# Shaping a nanobody against a bacterial acyl carrier protein

The target was the acyl carrier protein of Pseudomonas fluorescens, from a family that carries growing fatty acid chains.

Target sequence: MSGRGLMTRELIQKRVITVLGSHDKIPPEKLTLDSHFANDLGLNSLDVVEVMLAMEDEFGFEISDADAERLMCPSDIVQYIYDKEDIF

The site combined a helical face, including Glu10, Gln13, Lys14, Ile17, Thr18, Gly21 and Ser22, with a neighbouring stretch from Pro28 to Leu33. The binder was a 120-residue nanobody, numbered here sequentially along its chain.

Starting nanobody: EVQLVESGGGLVQAGGSLRLSCAASGFTGPPLFMTWYRQAPGKEREWVAAILLAGSTEYADSVKGRFTISRDNSKNTVYLQMNSLKPEDTAVYYCNVLGRGPGVPLSDYWGQGTQVTVSS

Predicted structure:
Amino acid sequence: MSGRGLMTRELIQKRVITVLGSHDKIPPEKLTLDSHFANDLGLNSLDVVEVMLAMEDEFGFEISDADAERLMCPSDIVQYIYDKEDIF
Amino acid sequence: EVQLVESGGGLVQAGGSLRLSCAASGFTGPPLFMTWYRQAPGKEREWVAAILLAGSTEYADSVKGRFTISRDNSKNTVYLQMNSLKPEDTAVYYCNVLGRGPGVPLSDYWGQGTQVTVSS
């Protein structure tokens, strides 16, 4: 356990949105928890890889390629992180 | 300078309604994420509802169907319409805004809080 304790789902949501809202190619007026990275936000494959790397940096753990392929919108990422944080 | 001013709290009987407002000023662009939290005496602050710039909303299970969050981007103001109030809704309600101030990266800002008291 880090010195922080367990994160709430709402804190994870805020941190995920902060990372995404800081991304140059993501239009903030289209950013919702359910907006699809490719279909709704217009991100290409490289952009999605950059998003996943930014999430790894923000939260301090790796996201496998297989898992990353299932994370299509911000709420998918939030749930993934919540489940991973809950293990520890 | 960034300012958040909450208003609309008060005393109301159970079953009644209140509408909270939080006026945000001093941001360089529209706030990305606007949230209501609440804190009852002797308890931890808890999340209540949130609304994104794109308009999507999220609610805590304890308030779903009773509370409605909305925003007016022309006034940078977020509202919380609270219906069917219960004594357990008694708390200080806080506005939180994720946005950019002048020369500052995306950050959280907190209001001073507004008291809501629901009598049985």

All structures and binding effects were computed, and none was measured. Each variant was built on the best design so far and compared with it.

## 1. Leu52 to Arg

The binder's Leu52, in CDR2, rested against the target's Thr32. Changing it to Arg was predicted to be severely damaging, and the starting design was kept. The variant had no reliable binding pose. A long, charged side chain probably suited this spot poorly.

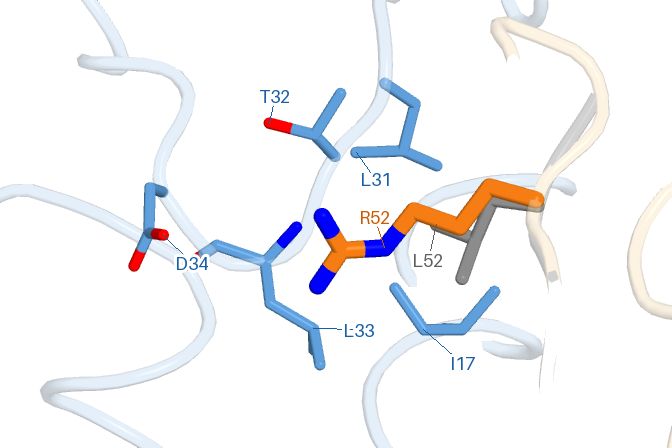
Leu52 to Arg, overlaid on the earlier pose near the target's Ile17 and Thr32, with the old side chain gray, the new one orange and target residues blue. The close-ups each come from a single predicted structure, whose polar contacts are dashed; the text counts only contacts that most of the models share.

## 2. Leu53 to Val and Asn96 to Tyr

Leu53 in CDR2 lay against the target's Pro28 and Glu29, while Asn96 in CDR3 hydrogen-bonded to its Lys14. Substituting Val and Tyr, respectively, was predicted to be highly damaging, and both were discarded. The complex could not be modelled with confidence. Val has less reach and Tyr much more bulk, so either could have been responsible.

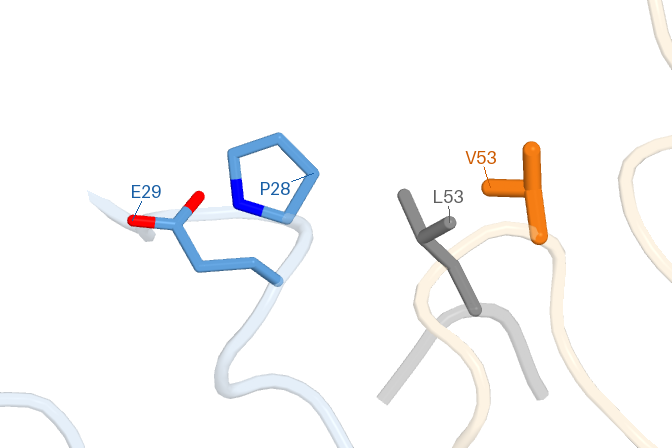
Leu53 to Val beside the target's Pro28 and Glu29.

## 3. Thr35 to Ile

Thr35, in CDR1, had no lasting contact with the target. Its mutation to Ile was predicted to be advantageous, and this variant became the best design so far. Ile35 packed against the target's Lys14. Lysine carries its charge at the end of a hydrocarbon stem, and the larger, nonpolar Ile probably gave that stem a surface to rest on.

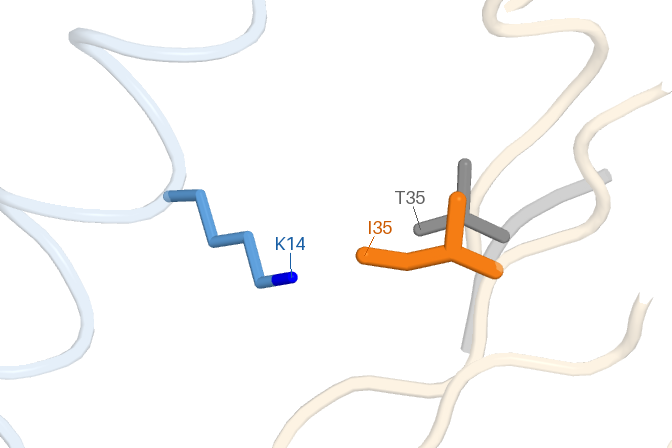
Thr35 to Ile beside the target's Lys14.

## 4. Leu52 to Ile

The binder's Leu52, which touched the target's Thr32, was exchanged for its isomer Ile. The predicted effect was severely damaging, so Leu stayed. No dependable pose emerged. Ile is as large and about as hydrophobic as Leu but branches closer to the backbone. Together with the Arg result, this suggested that the position needed the particular shape of Leu.

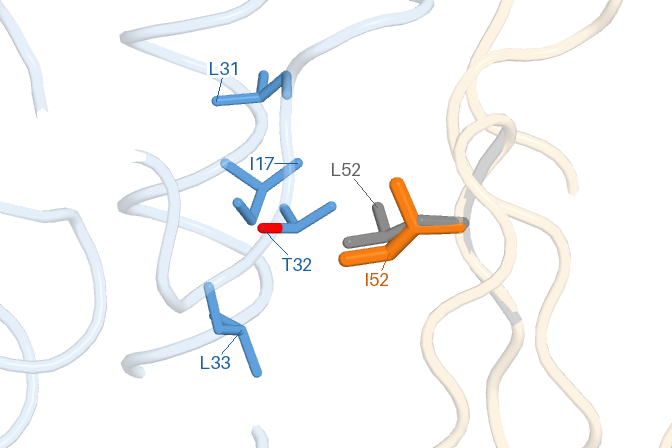
Leu52 to Ile near the target's Ile17, Leu31 and Thr32.

## 5. Leu32 to Thr and Leu53 to Ile

The binder's Leu32, in CDR1, sat against the target's Ile17, Pro28 and Leu31, and Leu53 met its Pro28 and Glu29. The change to Thr and Ile, respectively, was predicted to be very damaging and was dropped. The binder's placement became uncertain. A small, polar Thr may have covered the hydrophobic patch poorly, but the altered branching at position 53 could also have mattered.

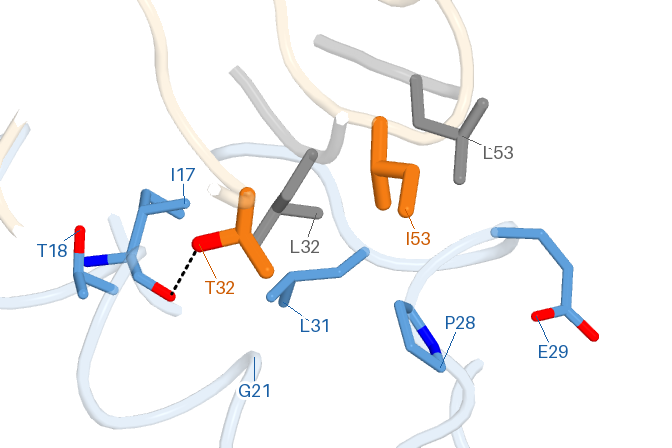
Leu32 to Thr and Leu53 to Ile around the target's Ile17, Pro28, Glu29 and Leu31.

## 6. Leu52 to Ile and Asp108 to Met

Leu52, against the target's Thr32, again became Ile, while Asp108 in CDR3, which formed a salt bridge with the target's Lys14, became Met. This pair was predicted to be severely damaging and was not kept. There was no trustworthy pose. Met cannot form a salt bridge, but Ile52 had caused a large predicted loss by itself, so the variant said little about Asp108.

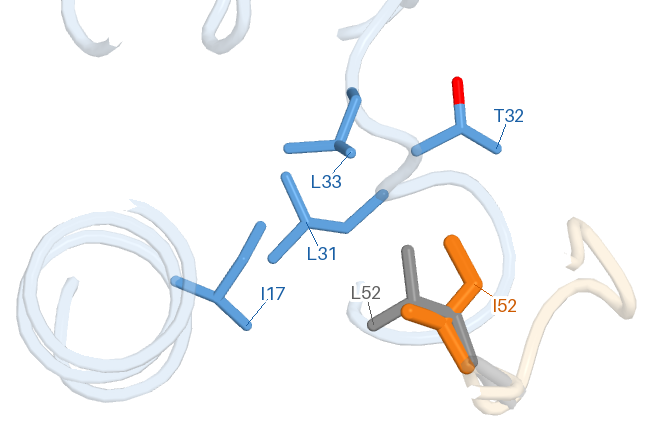
Leu52 to Ile, overlaid on the earlier pose near the target's Ile17, Leu31 and Thr32.

## 7. Gly29 to Phe

Gly29, in CDR1, made no consistent contact with the target. Placing Phe there was predicted to be damaging, and the best design so far stood. No pose was assigned with confidence. Glycine permits backbone angles that other residues resist, so the loop may have been disturbed, though no contacts were available to support this.

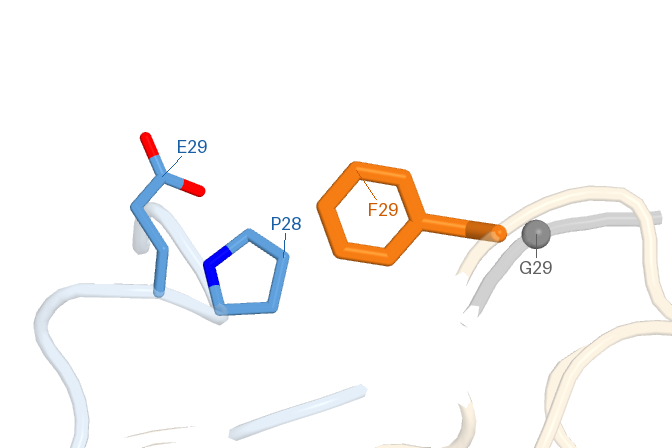
Gly29 to Phe near the target's Pro28 and Glu29.

## 8. Glu58 to Leu and Arg100 to Met

Glu58 in CDR2 leaned on the target's Leu33, and Arg100 in CDR3 only grazed its Gly21 and Ser22. Replacing them with Leu and Met, respectively, was predicted to be tolerated, without a gain, so neither was carried forward. Leu58 still met the target's Leu33, Met100 found no steady partner, and the binder's Ala54 lost touch with the target's Lys30. Neither charge appeared essential in this design.

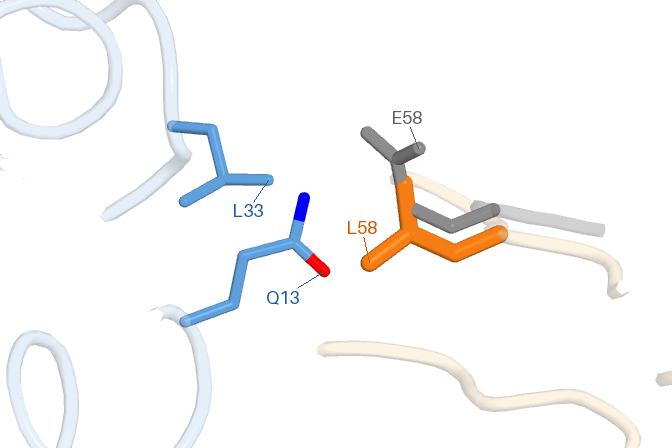
Glu58 to Leu near the target's Gln13 and Leu33.

## 9. Ala54 to Ser

Ala54, in CDR2, packed against the target's Lys30. Mutation to Ser was predicted to be damaging, and Ala was retained. Ser54 instead hydrogen-bonded to the backbone of the target's Leu31. A hydroxyl must give up bonds to water to enter an interface, and the new bond may not have repaid that cost.

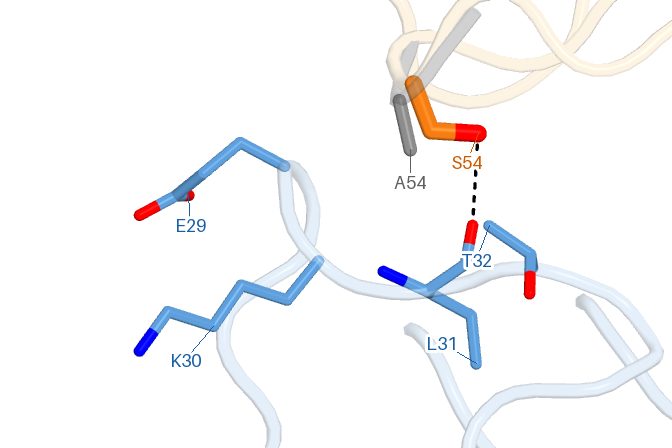
Ala54 to Ser beside the target's Lys30 and Leu31.

## 10. Gly29 to Phe and Phe33 to Tyr

Gly29, which had no steady partner, became Phe, and Phe33 in CDR1, lying against the target's Lys14 and Ile17, became Tyr. Together they were predicted to be advantageous, giving a new best design so far. Phe29 brushed the target's Pro28, Tyr33 kept the partners of the old ring, and the binder's Leu52 now reached the target's Ile17.

Since Phe29 alone had been unfavorable, the gain probably came from Tyr33 or from the combination. Tyr33 was not tested alone, and no hydrogen bond from its hydroxyl appeared to explain the result.

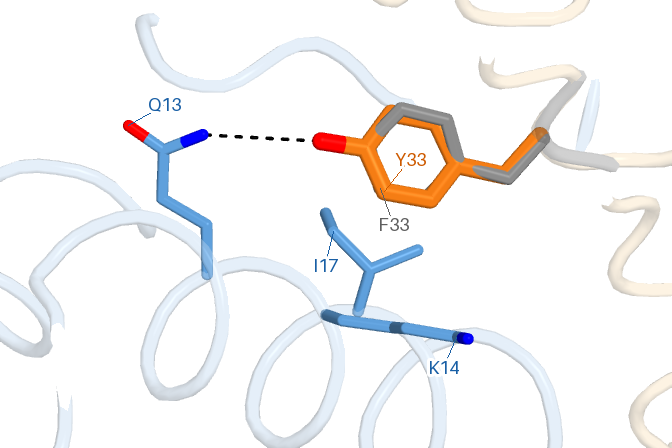
Phe33 to Tyr beside the target's Gln13, Lys14 and Ile17.

## 11. Leu32 to Met and Ser56 to Ile

The binder's Leu32, on the target's Ile17, Pro28 and Leu31, became Met, and Ser56 in CDR2, on the target's Thr32, became Ile. The mutations were predicted to be tolerated, with about no change, and were not adopted.

Both positions kept their partners, and Met32 also reached the target's Thr18 and Gly21. The binder's Phe29 gained contact with the target's Thr18 and Ser22, as did its Leu98 with Lys14. However, CDR2 lost its contacts with the target's Ile17, Glu29 and Lys30, so gains and losses may have cancelled.

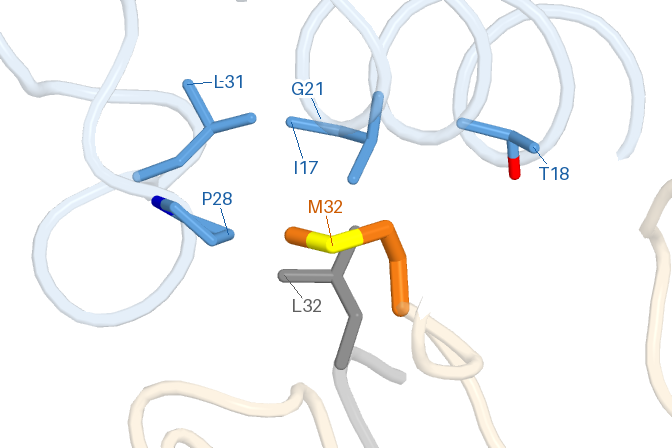
Leu32 to Met among the target's Ile17, Thr18, Gly21, Pro28 and Leu31.

## 12. Tyr33 to Trp and Leu106 to Phe

Tyr33 covered the target's Lys14 and Ile17, and Leu106 in CDR3 touched its Thr18 and Gly21. Enlarging them to Trp and Phe, respectively, was predicted to be strongly damaging, and neither was kept. Trp33 added contact with the target's Gln13, while Phe106 moved off Thr18 to lie on Gly21 and Ser22. The binder's Arg100 lost a hydrogen bond to the backbone of the target's Gly21. Either larger ring might have disturbed the fit.

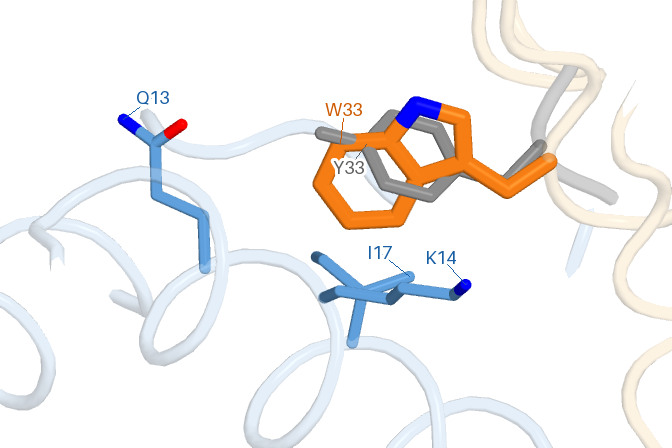
Tyr33 to Trp beside the target's Gln13, Lys14 and Ile17.

## 13. Leu106 to Phe and Asp108 to Asn

Leu106, on the target's Thr18 and Gly21, again became Phe, and Asp108, the salt-bridge partner of the target's Lys14, became Asn. The prediction was highly damaging, leaving the best design so far unchanged. Asn108 offered Lys14 only a neutral hydrogen bond. Phe106 shifted as before, and the binder's Arg100 again lost its backbone bond. This repetition cast suspicion on Phe106, although the missing charge may have contributed.

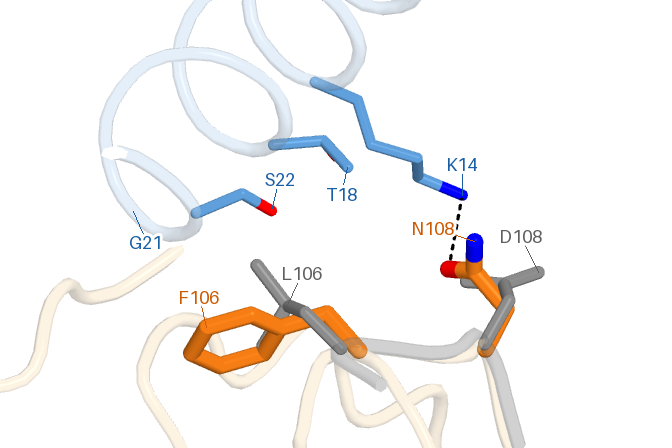
Leu106 to Phe and Asp108 to Asn near the target's Lys14, Thr18, Gly21 and Ser22.

## 14. Leu32 to Ile and Leu98 to Val

The binder's Leu32 touched the target's Ile17, Pro28 and Leu31, and Leu98 in CDR3 touched its Ile17 and Thr18. Changing them to Ile and Val, respectively, was predicted to be advantageous, and the variant became the best design so far.

Ile32 retained only the target's Ile17, while Val98 packed on its Lys14 and Thr18. The binder's Glu58 left the target's Leu33 and hydrogen-bonded to Gln13. The binder's Ser56 lost the target's Thr32, and Arg100 lost its bond to the Gly21 backbone. The more compact side chains may have seated the binder better on the helix, but neither could be credited separately.

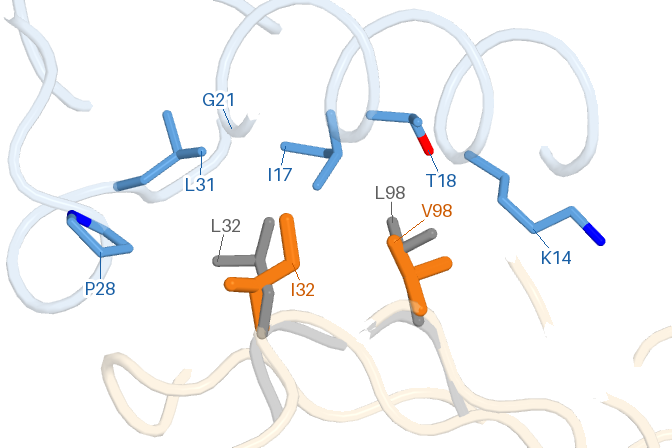
Leu32 to Ile and Leu98 to Val around the target's Lys14, Ile17, Thr18 and Pro28.

## 15. Tyr33 to Asn and Leu53 to Phe

Tyr33, against the target's Lys14 and Ile17, became Asn, and Leu53, against its Pro28 and Glu29, became Phe. The combination was predicted to be severely damaging and was set aside. No reliable complex was obtained. Removing the ring at position 33 probably cost packing, though added bulk at position 53 was another possible cause.

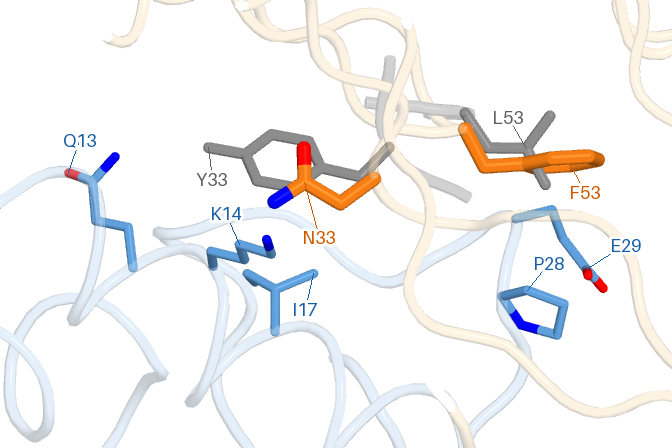
Tyr33 to Asn and Leu53 to Phe near the target's Lys14, Ile17, Pro28 and Glu29.

## 16. Tyr33 to His and Val98 to Leu

Tyr33, on the target's Lys14 and Ile17, became His, while Val98, on its Lys14 and Thr18, returned to Leu. This was predicted to be very damaging, so Tyr and Val remained. The pose was uncertain. Earlier designs had accommodated Leu98, which made the smaller, more polar His ring the likelier cause, although those designs had lacked the binder's Ile32.

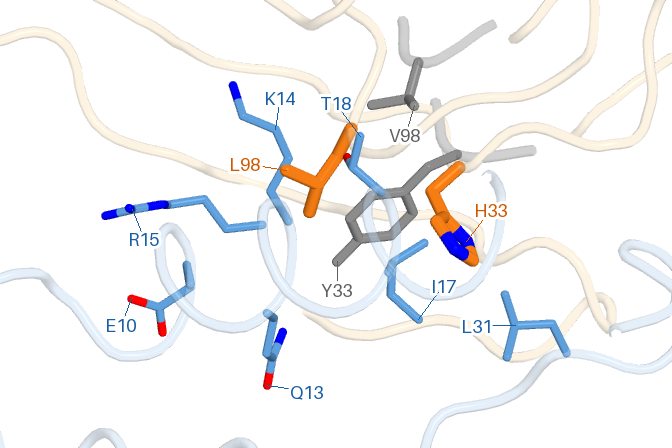
Tyr33 to His and Val98 to Leu, overlaid on the earlier pose near the target's Lys14, Ile17 and Thr18.

## 17. Tyr33 to Pro

Tyr33, packed on the target's Lys14 and Ile17, was replaced by Pro alone. The mutation was predicted to be severely damaging and was rejected. The binder had no well-defined placement. Pro removes both the aromatic surface and a backbone hydrogen-bond donor, so packing and local structure may both have suffered.

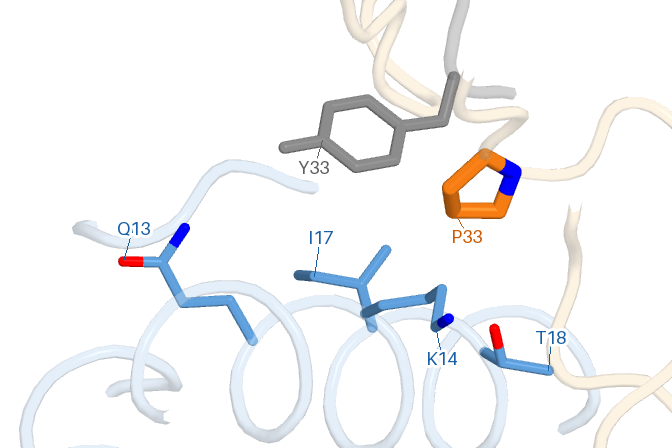
Tyr33 to Pro near the target's Lys14 and Ile17.

## 18. Asn96 to Ile

Asn96 hydrogen-bonded to the target's Lys14. Substituting Ile was predicted to be strongly damaging, and Asn was kept. Ile96 made only glancing contact with that lysine. The charged tip of Lys14 probably needed a compact polar partner here, a reading also consistent with the earlier variant containing Tyr96.

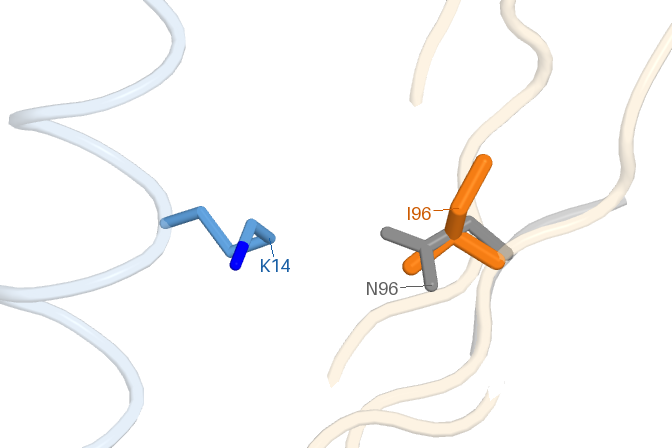
Asn96 to Ile beside the target's Lys14.

## The resulting design

The best design overall was variant 14, carrying Gly29 to Phe, Leu32 to Ile, Phe33 to Tyr, Thr35 to Ile and Leu98 to Val. Its predicted binding was far better than that of the starting design, with moderate confidence in the modelled interface.

Final nanobody: EVQLVESGGGLVQAGGSLRLSCAASGFTFPPIYMIWYRQAPGKEREWVAAILLAGSTEYADSVKGRFTISRDNSKNTVYLQMNSLKPEDTAVYYCNVVGRGPGVPLSDYWGQGTQVTVSS

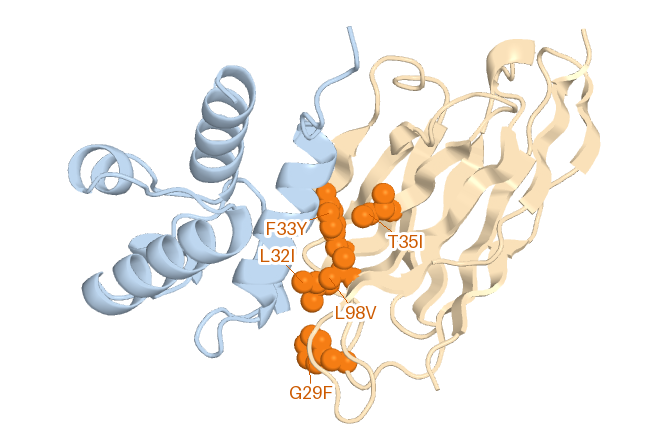
The final complex, with the target pale blue, the binder pale orange and side chains that differ from the start as orange spheres.

## What this target wants from a binder

The predictions favored surrounding the target's Lys14 with both nonpolar and polar partners. The binder's Tyr33, Ile35 and Val98 packed against it, while Asn96 supplied a hydrogen bond and Asp108 a salt bridge. The gain from Ile35 and the need for Asn96 each had support from a single mutation, whereas Asp108 was changed only in pairs.

Around the target's Ile17, they favored an aliphatic residue at binder position 32, a Tyr-sized ring at 33 and Leu specifically at 52. Leu53 and Phe29 met the target's Pro28, and Leu106 covered its Thr18 and Gly21. The binder's Trp47 on the target's Glu10, and Glu58 bonded to its Gln13, completed the interface.

The predictions argued against Arg or Ile at binder position 52, Ser at 54, Pro at 33, Ile at 96, and Phe at 29 without Tyr33. With less certainty, because the mutations came in pairs, they also disfavored Thr at 32, Asn, His or Trp at 33, replacing Leu53, and Phe at 106. Overall, they favored well-fitted side chains over additional bulk or additional contacts.